# Fitting an antibody Fv to a YwbE family protein

The target is a small protein of the YwbE family. Its binding site spreads over strands, loops and a few helical residues, and is rich in lysine, arginine and histidine.

Target sequence: MNEGNNRVNIKVGLNVGVVLKHDQRSGKITRGIVKRILTNSSHHPHGIKVELENGQVGRVKEIHFGKTIRNSRN

Starting Fv: VH: EVQLLESGGGLVQPGGSLRLSCAASGFTEEPVEDSWVRQAPGKGLEWVSAIVGNEGDAYYADSVKGRFTISRDNSKNTLYLQMNSLRDEDTAVYYCAKETYPEPFILRIDWGQGTLVTVSS VL: DIQMTQSPSSLSASVGDRVTITCQASQDIDDDLNWYQQRPGKAPKLLIFEATSLETGVPSRFSGSGSGTDFTFTISSLQPEDIATYYCQQDWEYPETFGQGTKLEIK

In silico complex, binder last:
Amino acid sequence: MNEGNNRVNIKVGLNVGVVLKHDQRSGKITRGIVKRILTNSSHHPHGIKVELENGQVGRVKEIHFGKTIRNSRN
Amino acid sequence: EVQLLESGGGLVQPGGSLRLSCAASGFTEEPVEDSWVRQAPGKGLEWVSAIVGNEGDAYYADSVKGRFTISRDNSKNTLYLQMNSLRDEDTAVYYCAKETYPEPFILRIDWGQGTLVTVSS
Amino acid sequence: DIQMTQSPSSLSASVGDRVTITCQASQDIDDDLNWYQQRPGKAPKLLIFEATSLETGVPSRFSGSGSGTDFTFTISSLQPEDIATYYCQQDWEYPETFGQGTKLEIK
């Protein structure tokens, strides 16, 4: 199961890889930082929809569990 | 109260150009997506173009690709559609639409009333 | 491009009837399906997003169901003001294609 399918795994500031609407057929991954979570349900079979800080919108396919800027501040 | 007001439609000959504007007011949230949708007389709705993200990534229907350009000026809260090399089949009412999330998980899509573009000899 | 096929193309019903309109996508679009109402001479109005979610202020007699490729729009008790053309639209990918529309008349 894709970890990005469950809203509990996603929070603002998380580094994620998303598939943009334009890239649905290719499956190309775009990386970015979550600005807003747009999916209401706790689970979505093709990924939770998010807005990235650059304003792009896509469904989460990868979660990069490395430290965020906030985590590096202690 | 949100409002979208299209302008710039009119009568034009084939091969001509028009620039449509959509002035937005009353929005409390930044739009996730701005778009143009058209409707030929007596026909259904046809998606034309969308612009998303801070960099203004633009997408087009194949029927208009290379001829139309979507853009926006955030300082004026205005969306544009530059239409070049117009054809008879571009005759339609052109609507702008704005997609926002004013509350968590509450989608809202607001539409203008449309502006008529007539392409005729 | 994803083709959206609505059925029926038109229908006539009496006030109080249950009305059902279907929409079929040419590929799996998950729940990325919107339903619009367009009254004559007016701009489209979003009624339902994400296949089942009612837009704010939309009467509860309107509902949507389905996921994947097969979607249904229902008016539980038809009212005179529901005379309109109804469109489904996928927003899974660009271009965000519409169905051809269903014209609803009151008999």
């Amino acid at each position: 199961m894709n970890e990005g399918n469950n809203r509990v795994n996603i929070k603002v500031g998380l580094n994620v890889g998303v598939v943009l609407k334009h890239d649905q057929r290719s499956g190309k991954i775009t990386r970015g930082i979550v600005k807003r979570i747009l999916t209401n349900s706790s689970h979505h079979p093709h990924g939770i929809k998010v807005e990235l800080e650059n304003g792009q919108v896509g469904r989460v396919k990868e979660i990069h569990f490395g430290k965020t800027i906030r985590n590096s501040r202690n | 109260e949100v409002q979208l007001l299209e302008s710039g439609g009119g009568l034009v000959q084939p091969g001509g150009s028009l620039r449509l504007s959509c002035a937005a007011s009353g929005f409390t949230e930044e739009p996730v997506e701005d778009s143009w949708v058209r409707q030929a007389p007596g026909k259904g709705l046809e998606w034309v173009s969308a612009i998303v993200g801070n960099e203004g990534d633009a997408y087009y229907a194949d029927s208009v690709k290379g001829r139309f350009t979507i853009s926006r000026d955030n300082s004026k809260n205005t969306l544009y559609l530059q239409m070049n090399s117009l054809r008879d089949e571009d005759t339609a009412v052109y609507y702008c639409a704005k997609e926002t999330y004013p509350e968590p998980f509450i989608l809202r899509i607001d539409w203008g009333q449309g502006t008529l573009v007539t392409v005729s000899s | 491009d994803i083709q959206m096929t609505q059925s029926p193309s038109s229908l006539s019903a009496s006030v109080g009837d249950r009305v059902t309109i279907t929409c079929q996508a040419s590929q799996d679009i998950d729940d990325d399906l919107n339903w619009y109402q367009q009254r004559p001479g007016k701009a489209p109005k979003l009624l339902i997003f994400e296949a089942t979610s009612l837009e704010t202020g939309v009467p509860s007699r309107f509902s949507g169901s389905g996921s994947g490729t097969d979607f249904t729009f229902t008016i539980s008790s038809l009212q005179p003001e529901d005379i309109a053309t109804y469109y489904c639209q996928q927003d899974w990918e660009y271009p965000e294609t519409f169905g051809q529309g269903t014209k609803l008349e009151i008999k």

Binder residues are marked HC (heavy chain) or LC (light chain), and numbering is sequential along each chain. All structures here are computational predictions, and every outcome is calculated from the modelled interface rather than measured. Each step edits the best design so far and is compared with it; only improvements are carried forward.

## CDR-H3 and the acidic CDR-L1 loop

The first step combines HC F105W, LC D28E and LC D31T. HC F105 lies against target R7, I37, L38, T39 and N40, LC D28 grazes target H46, and LC D31 hydrogen-bonds to target H44 and pairs with target R59. The variant ranks worse. It cannot be placed confidently on the target, so contacts cannot tell us which edit matters.

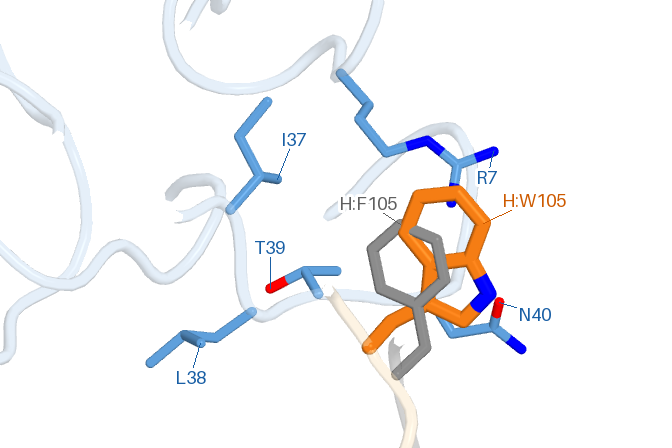
HC F105W beside target R7, I37, L38, T39 and N40, with the old side chain gray, the new one orange and target residues blue. Throughout, dashed lines are the polar contacts of just the one model drawn; some don't hold up in repeat predictions, and the text doesn't count them.

LC D31Y, on its own, replaces the aspartate that links target H44 and R59. Computed binding goes down sharply, and no reliable pose emerges. A bulky, neutral ring probably suits this polar, basic spot poorly compared with a compact carboxylate.

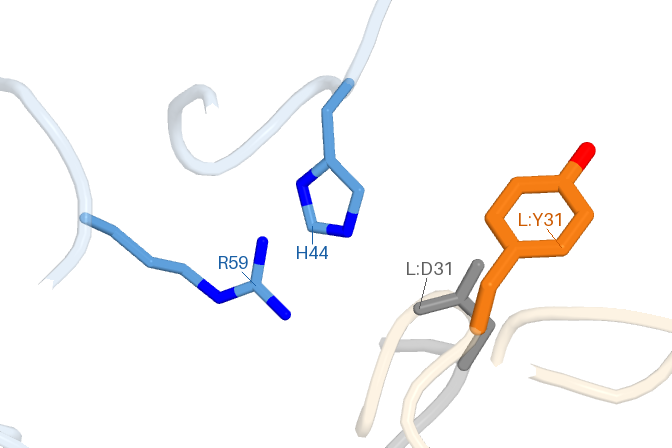
LC D31Y with target H44 and R59.

Next door, LC D32E lengthens an acid that forms salt bridges with target K49 and R59. The edit is predicted to be harmless but brings no advantage, so the aspartate stays. Both bridges survive, suggesting that this position tolerates extra length when the charge is kept. Elsewhere, new bridges to target R25 and K49 may offset contacts lost at target H44 and H46.

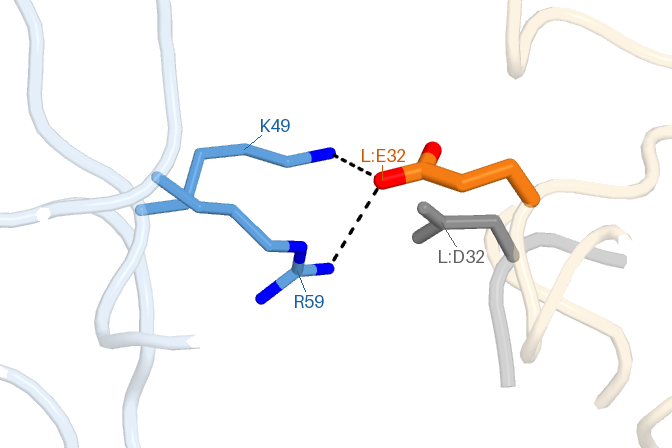
LC D32E with target K49 and R59.

## CDR-H2 and the CDR3 loops

HC N54D, HC Y101N and LC D91E come together. HC N54 hydrogen-bonds to the backbone of target E53 and N54, HC Y101 rests on target L38, and LC D91 makes a backbone hydrogen bond with target K21. The result is a large predicted loss. With the bound arrangement uncertain, none of the edits can be singled out.

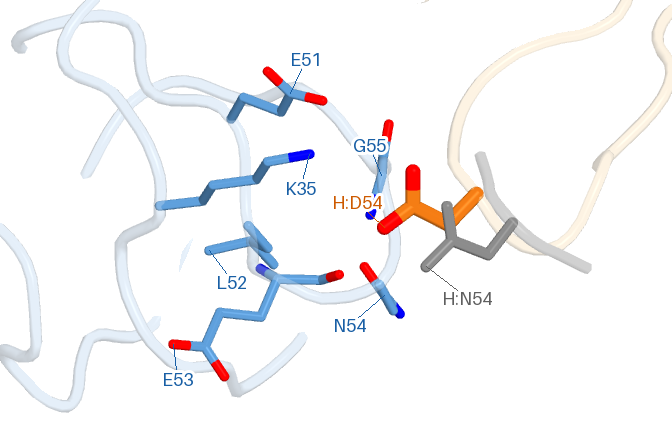
HC N54D, laid onto the earlier design's pose, near target K35, E51, L52, E53, N54 and G55.

The next step makes HC G53E, LC D31N and LC Y94R. The glycine skims target N54, G55 and Q56, the aspartate holds target H44 and R59, and the tyrosine leans on target K21. This combination underperforms in silico and gives no dependable pose. Removing an acid near one basic residue and adding arginine near another are plausible costs, though neither is isolated.

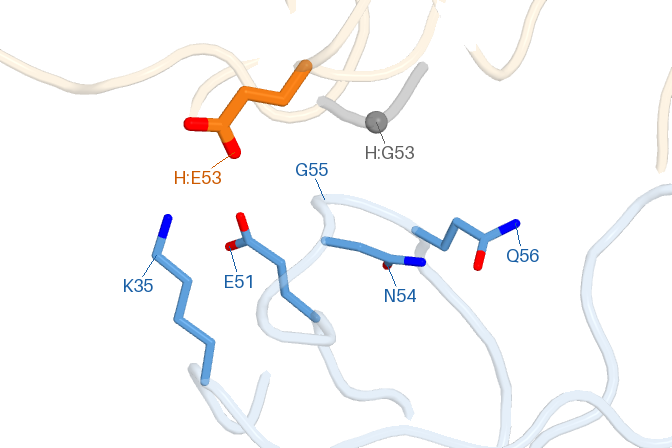
HC G53E near target K35, E51, N54, G55 and Q56.

LC Y94W alone enlarges the ring against target K21. It is predicted to be harmful. The model cannot settle on a binding mode, so it is only a guess that the indole is too large for the space beside the lysine.

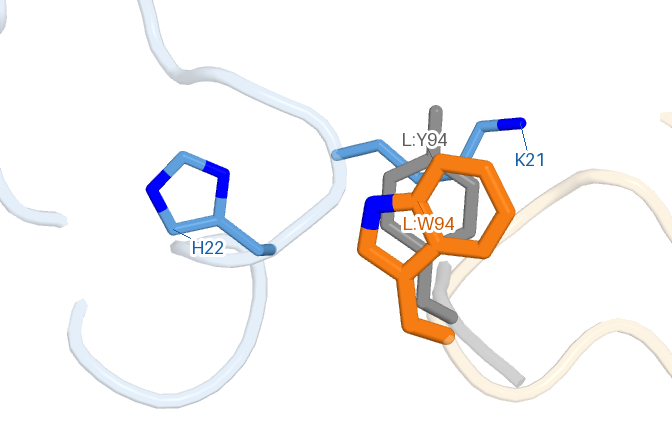
LC Y94W with target K21 and H22.

HC N54S, HC D57L and LC D28Y alter, respectively, a partner of the target E53 and N54 backbone, a hydrogen-bond partner of target Q56, and a marginal neighbour of target H46. The design ranks far worse, with no trustworthy placement. Leucine's side chain cannot hydrogen-bond to glutamine, which may be part of the reason.

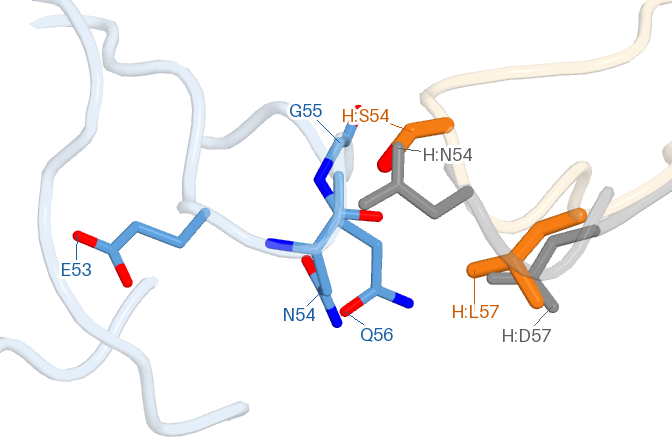
HC N54S and HC D57L, laid onto the earlier design's pose, with target E53, N54, G55 and Q56.

HC F105P, LC W92Y and LC E93Y follow. HC F105 covers target R7 and the stretch from I37 to N40. LC W92 contacts target Q24 and H46, with a backbone hydrogen bond to the former, while LC E93 only brushes target K21, Q24 and R25. Computed binding goes up sharply, and all three edits are carried forward.

LC Y93 now lies across target K21, H22, Q24 and R25, and LC Y92 keeps the contacts with target Q24. HC P105 covers less surface, sitting on target L38 with a backbone hydrogen bond to target N40. Salt bridges rearrange too: HC E103 reaches target R36 and LC E50 reaches target K49 and R59, while LC D32 releases target K49. LC D30 also leaves target H44. The new aromatic packing is an attractive explanation, but this step cannot divide the credit.

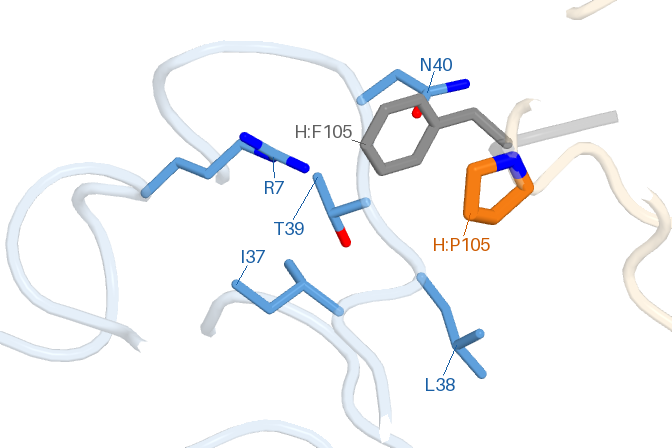
HC F105P with target R7, I37, L38, T39 and N40.

## Around the target's lysine and histidine loops

LC Y94V puts a small, branched side chain in place of a ring that now touches target K21 and H22. It underperforms badly in silico. Valine still touches both and adds a backbone hydrogen bond to target R25, but the bonds from HC D57 to target Q56 and LC Y92 to target Q24 disappear. Since tryptophan also fared worse, tyrosine's particular shape may seat the surrounding interface.

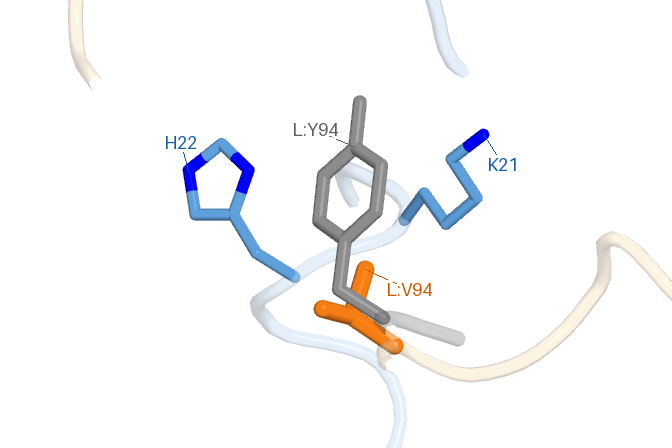
LC Y94V beside target K21 and H22.

LC D30Y changes an aspartate that rests against target H46 and hydrogen-bonds to it. The predicted loss is large. Tyrosine keeps the packing without the hydrogen bond, while LC D31 loses its bridge to target R59 and LC D91 its bond to target K21. The ring probably nudges nearby polar contacts out of register.

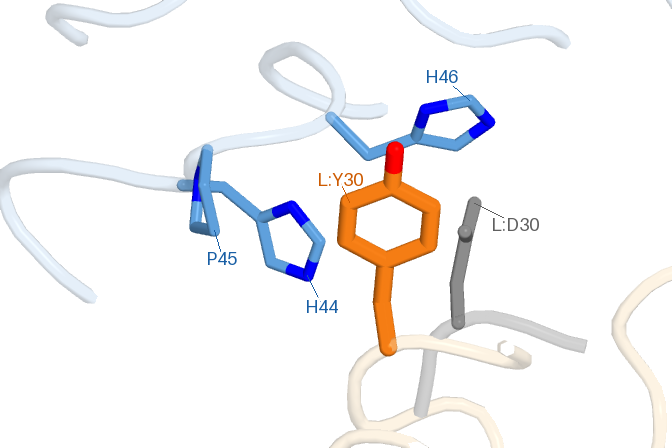
LC D30Y with target H44, P45 and H46.

HC E33I, HC G53Q and HC E103K replace, in turn, the salt-bridge partner of target K21, the glycine skirting target N54 to Q56, and the salt-bridge partner of target R36. Together they are predicted to be very harmful. The pose is unresolved, but giving up both acids against a basic surface is a likely contributor.

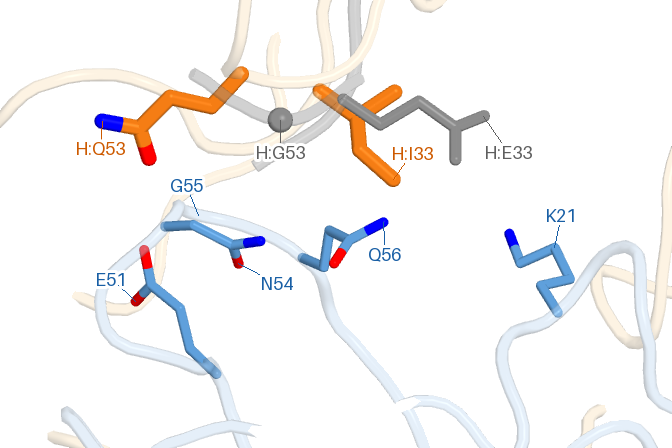
HC G53Q and HC E33I with target K21, E51, N54, G55 and Q56.

LC Y93D exchanges the ring spanning target K21, H22, Q24 and R25 for a short acid. Computed binding drops steeply. Aspartate hardly reaches that surface, and HC hydrogen bonds to target Q56 and N40 vanish as well. Like the original glutamate, it makes little contact, so this position appears to need broad packing more than negative charge, despite its basic neighbours.

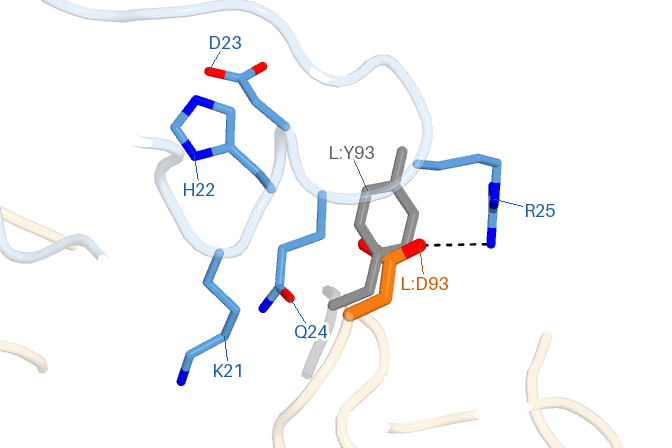
LC Y93D with target K21, H22, D23, Q24 and R25.

HC D57S, LC D30N and LC Y92W change residues that hydrogen-bond with target Q56, H46 and Q24, respectively, the last through the backbone. The variant ranks far worse and has no convincing pose. Whether the lost acids or the restored tryptophan is responsible remains open.

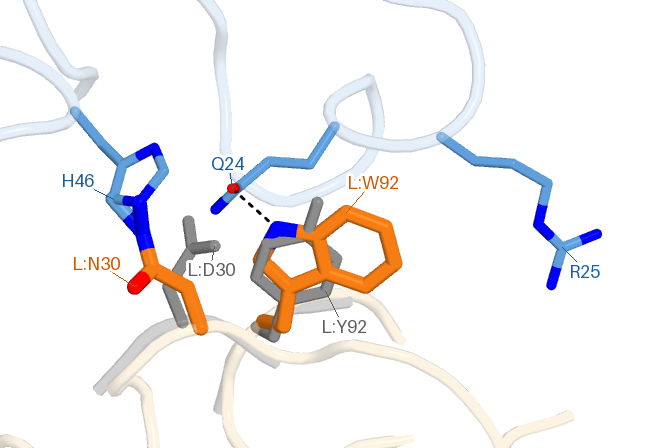
LC Y92W and LC D30N with target Q24, R25 and H46.

## The Q56 strand and K21 loop of the target

HC V52T swaps a methyl for a hydroxyl on a residue with no consistent target contact. It outperforms the best design so far in silico and is kept. Threonine just grazes target G55 and Q56, while HC P105 and LC D30 lose their hydrogen bonds and LC E50 loses its bridge to target K49. A polar group may suit this edge, but the contacts do not explain the gain.

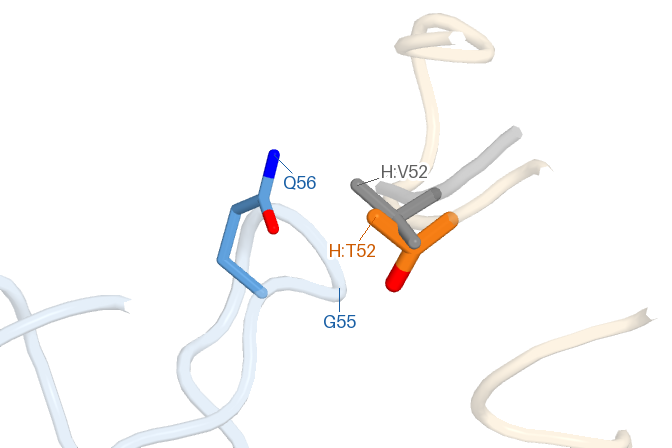
HC V52T beside target G55 and Q56.

HC P104F, LC D30S and LC Y93I are tried together. The proline lightly touches target N40, the aspartate sits against target H46, and the tyrosine covers target H22, Q24 and R25. A large predicted loss follows, with the complex poorly defined. Losing the LC Y93 ring may contribute, as the earlier aspartate edit there suggests.

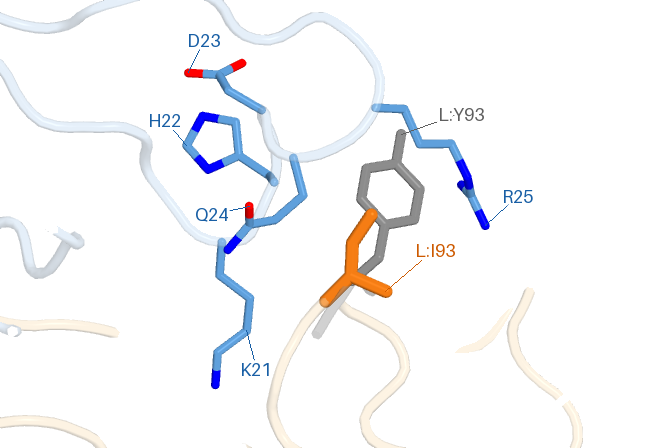
LC Y93I with target K21, H22, D23, Q24 and R25.

LC E96Y replaces a glutamate that both lies against target K21 and pairs with its charge. Computed binding goes down a long way. Tyrosine still touches the lysine but cannot form a salt bridge; HC E33 loses its own bridge to that lysine, and LC Y93 slips off target H22 and Q24. The glutamate seems to help position the lysine between the two chains.

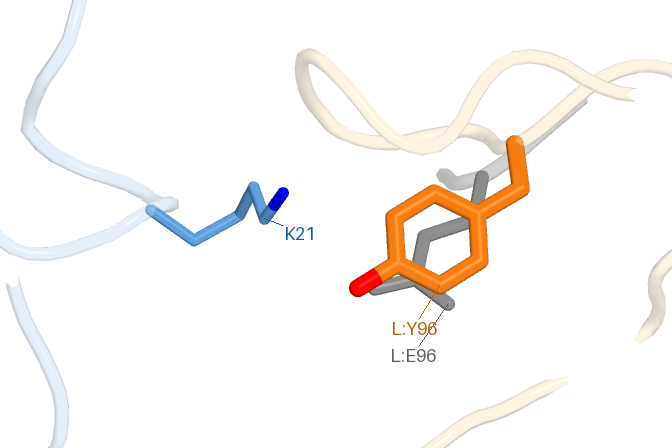
LC E96Y with target K21.

HC E33D shortens the acid paired with target K21, HC D57E lengthens the one bonded to target Q56, and LC Y93F removes the hydroxyl from the ring on target H22, Q24 and R25. The set underperforms heavily in silico, leaving no reliable contacts to inspect. Both charges and the ring are retained, so reach or the hydroxyl presumably matters somewhere among them.

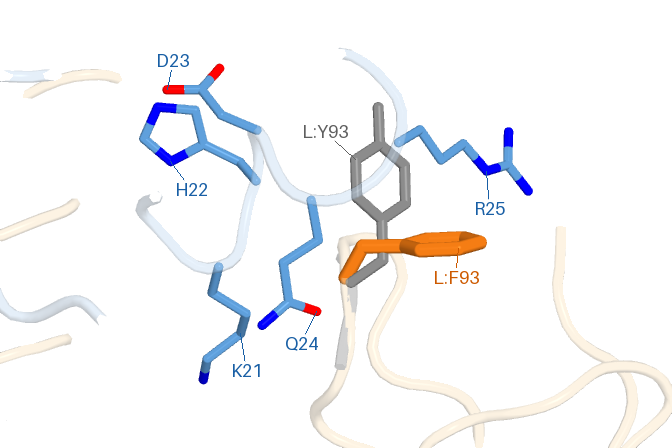
LC Y93F with target K21, H22, D23, Q24 and R25.

HC D57A trims away the carboxylate that hydrogen-bonds to target Q56. It is predicted to be strongly harmful. Alanine makes no lasting contact, and although HC E55 takes over target Q56, HC N54 loses its bonds to the target E53 and N54 backbone and HC Y59 its bond to target H22. The aspartate probably helps align the whole CDR-H2 loop on the target.

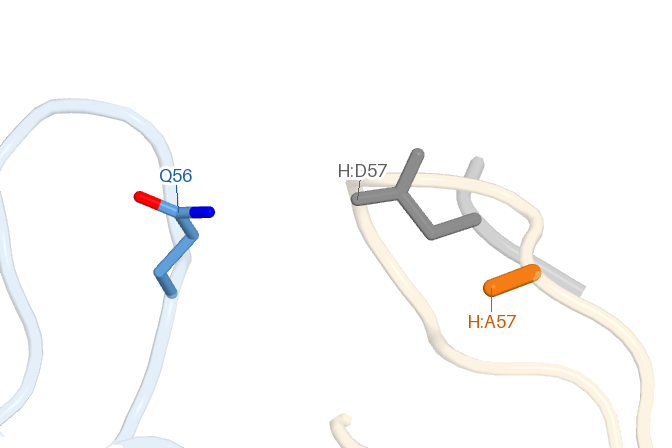
HC D57A with target Q56.

## The whole interface

The best design overall carries HC V52T, HC F105P, LC W92Y and LC E93Y. It ranks far better than the start, and its interface is predicted with confidence.

Final Fv: VH: EVQLLESGGGLVQPGGSLRLSCAASGFTEEPVEDSWVRQAPGKGLEWVSAITGNEGDAYYADSVKGRFTISRDNSKNTLYLQMNSLRDEDTAVYYCAKETYPEPPILRIDWGQGTLVTVSS VL: DIQMTQSPSSLSASVGDRVTITCQASQDIDDDLNWYQQRPGKAPKLLIFEATSLETGVPSRFSGSGSGTDFTFTISSLQPEDIATYYCQQDYYYPETFGQGTKLEIK

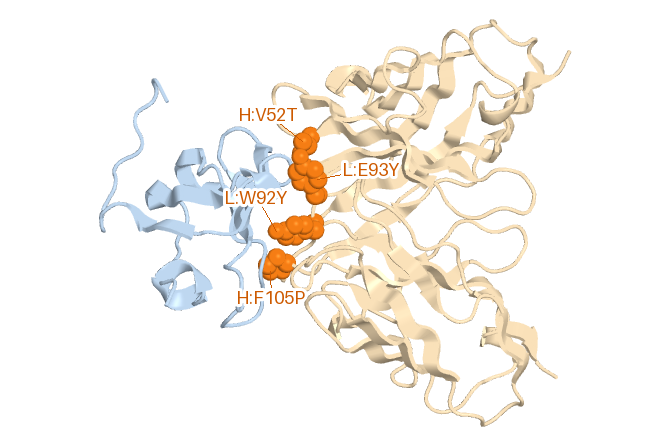
The final complex, with the target pale blue, the binder pale orange and side chains that differ from the start as orange spheres.

The predictions favor well-placed acids facing the target's basic residues. HC E33 and LC E96 share target K21, supported by a backbone hydrogen bond involving LC D91. LC D32 and LC E50 meet target R59, and glutamate is tolerated at LC 32 in the starting design. Aspartate is also preferred over the alternatives tried at LC 30, LC 31 and HC 57, facing target H46, H44 and Q56.

For packing, they favor tyrosines at LC 92 to 94 along target K21 to R25, with single edits supporting LC Y93 and LC Y94. HC Y101 and HC P105 cover target L38, though neither is tested alone. Small, polar threonine is preferred to valine at HC 52, close to where HC N54 bonds to the target backbone.

The models argue against tyrosine in place of the acids at LC 30, 31 or 96, alanine at HC 57, tryptophan or valine at LC 94, and a short acid at LC 93. On this basic surface, they favor carboxylates where these reach a specific partner, and tyrosine rings where there is a broad patch to cover.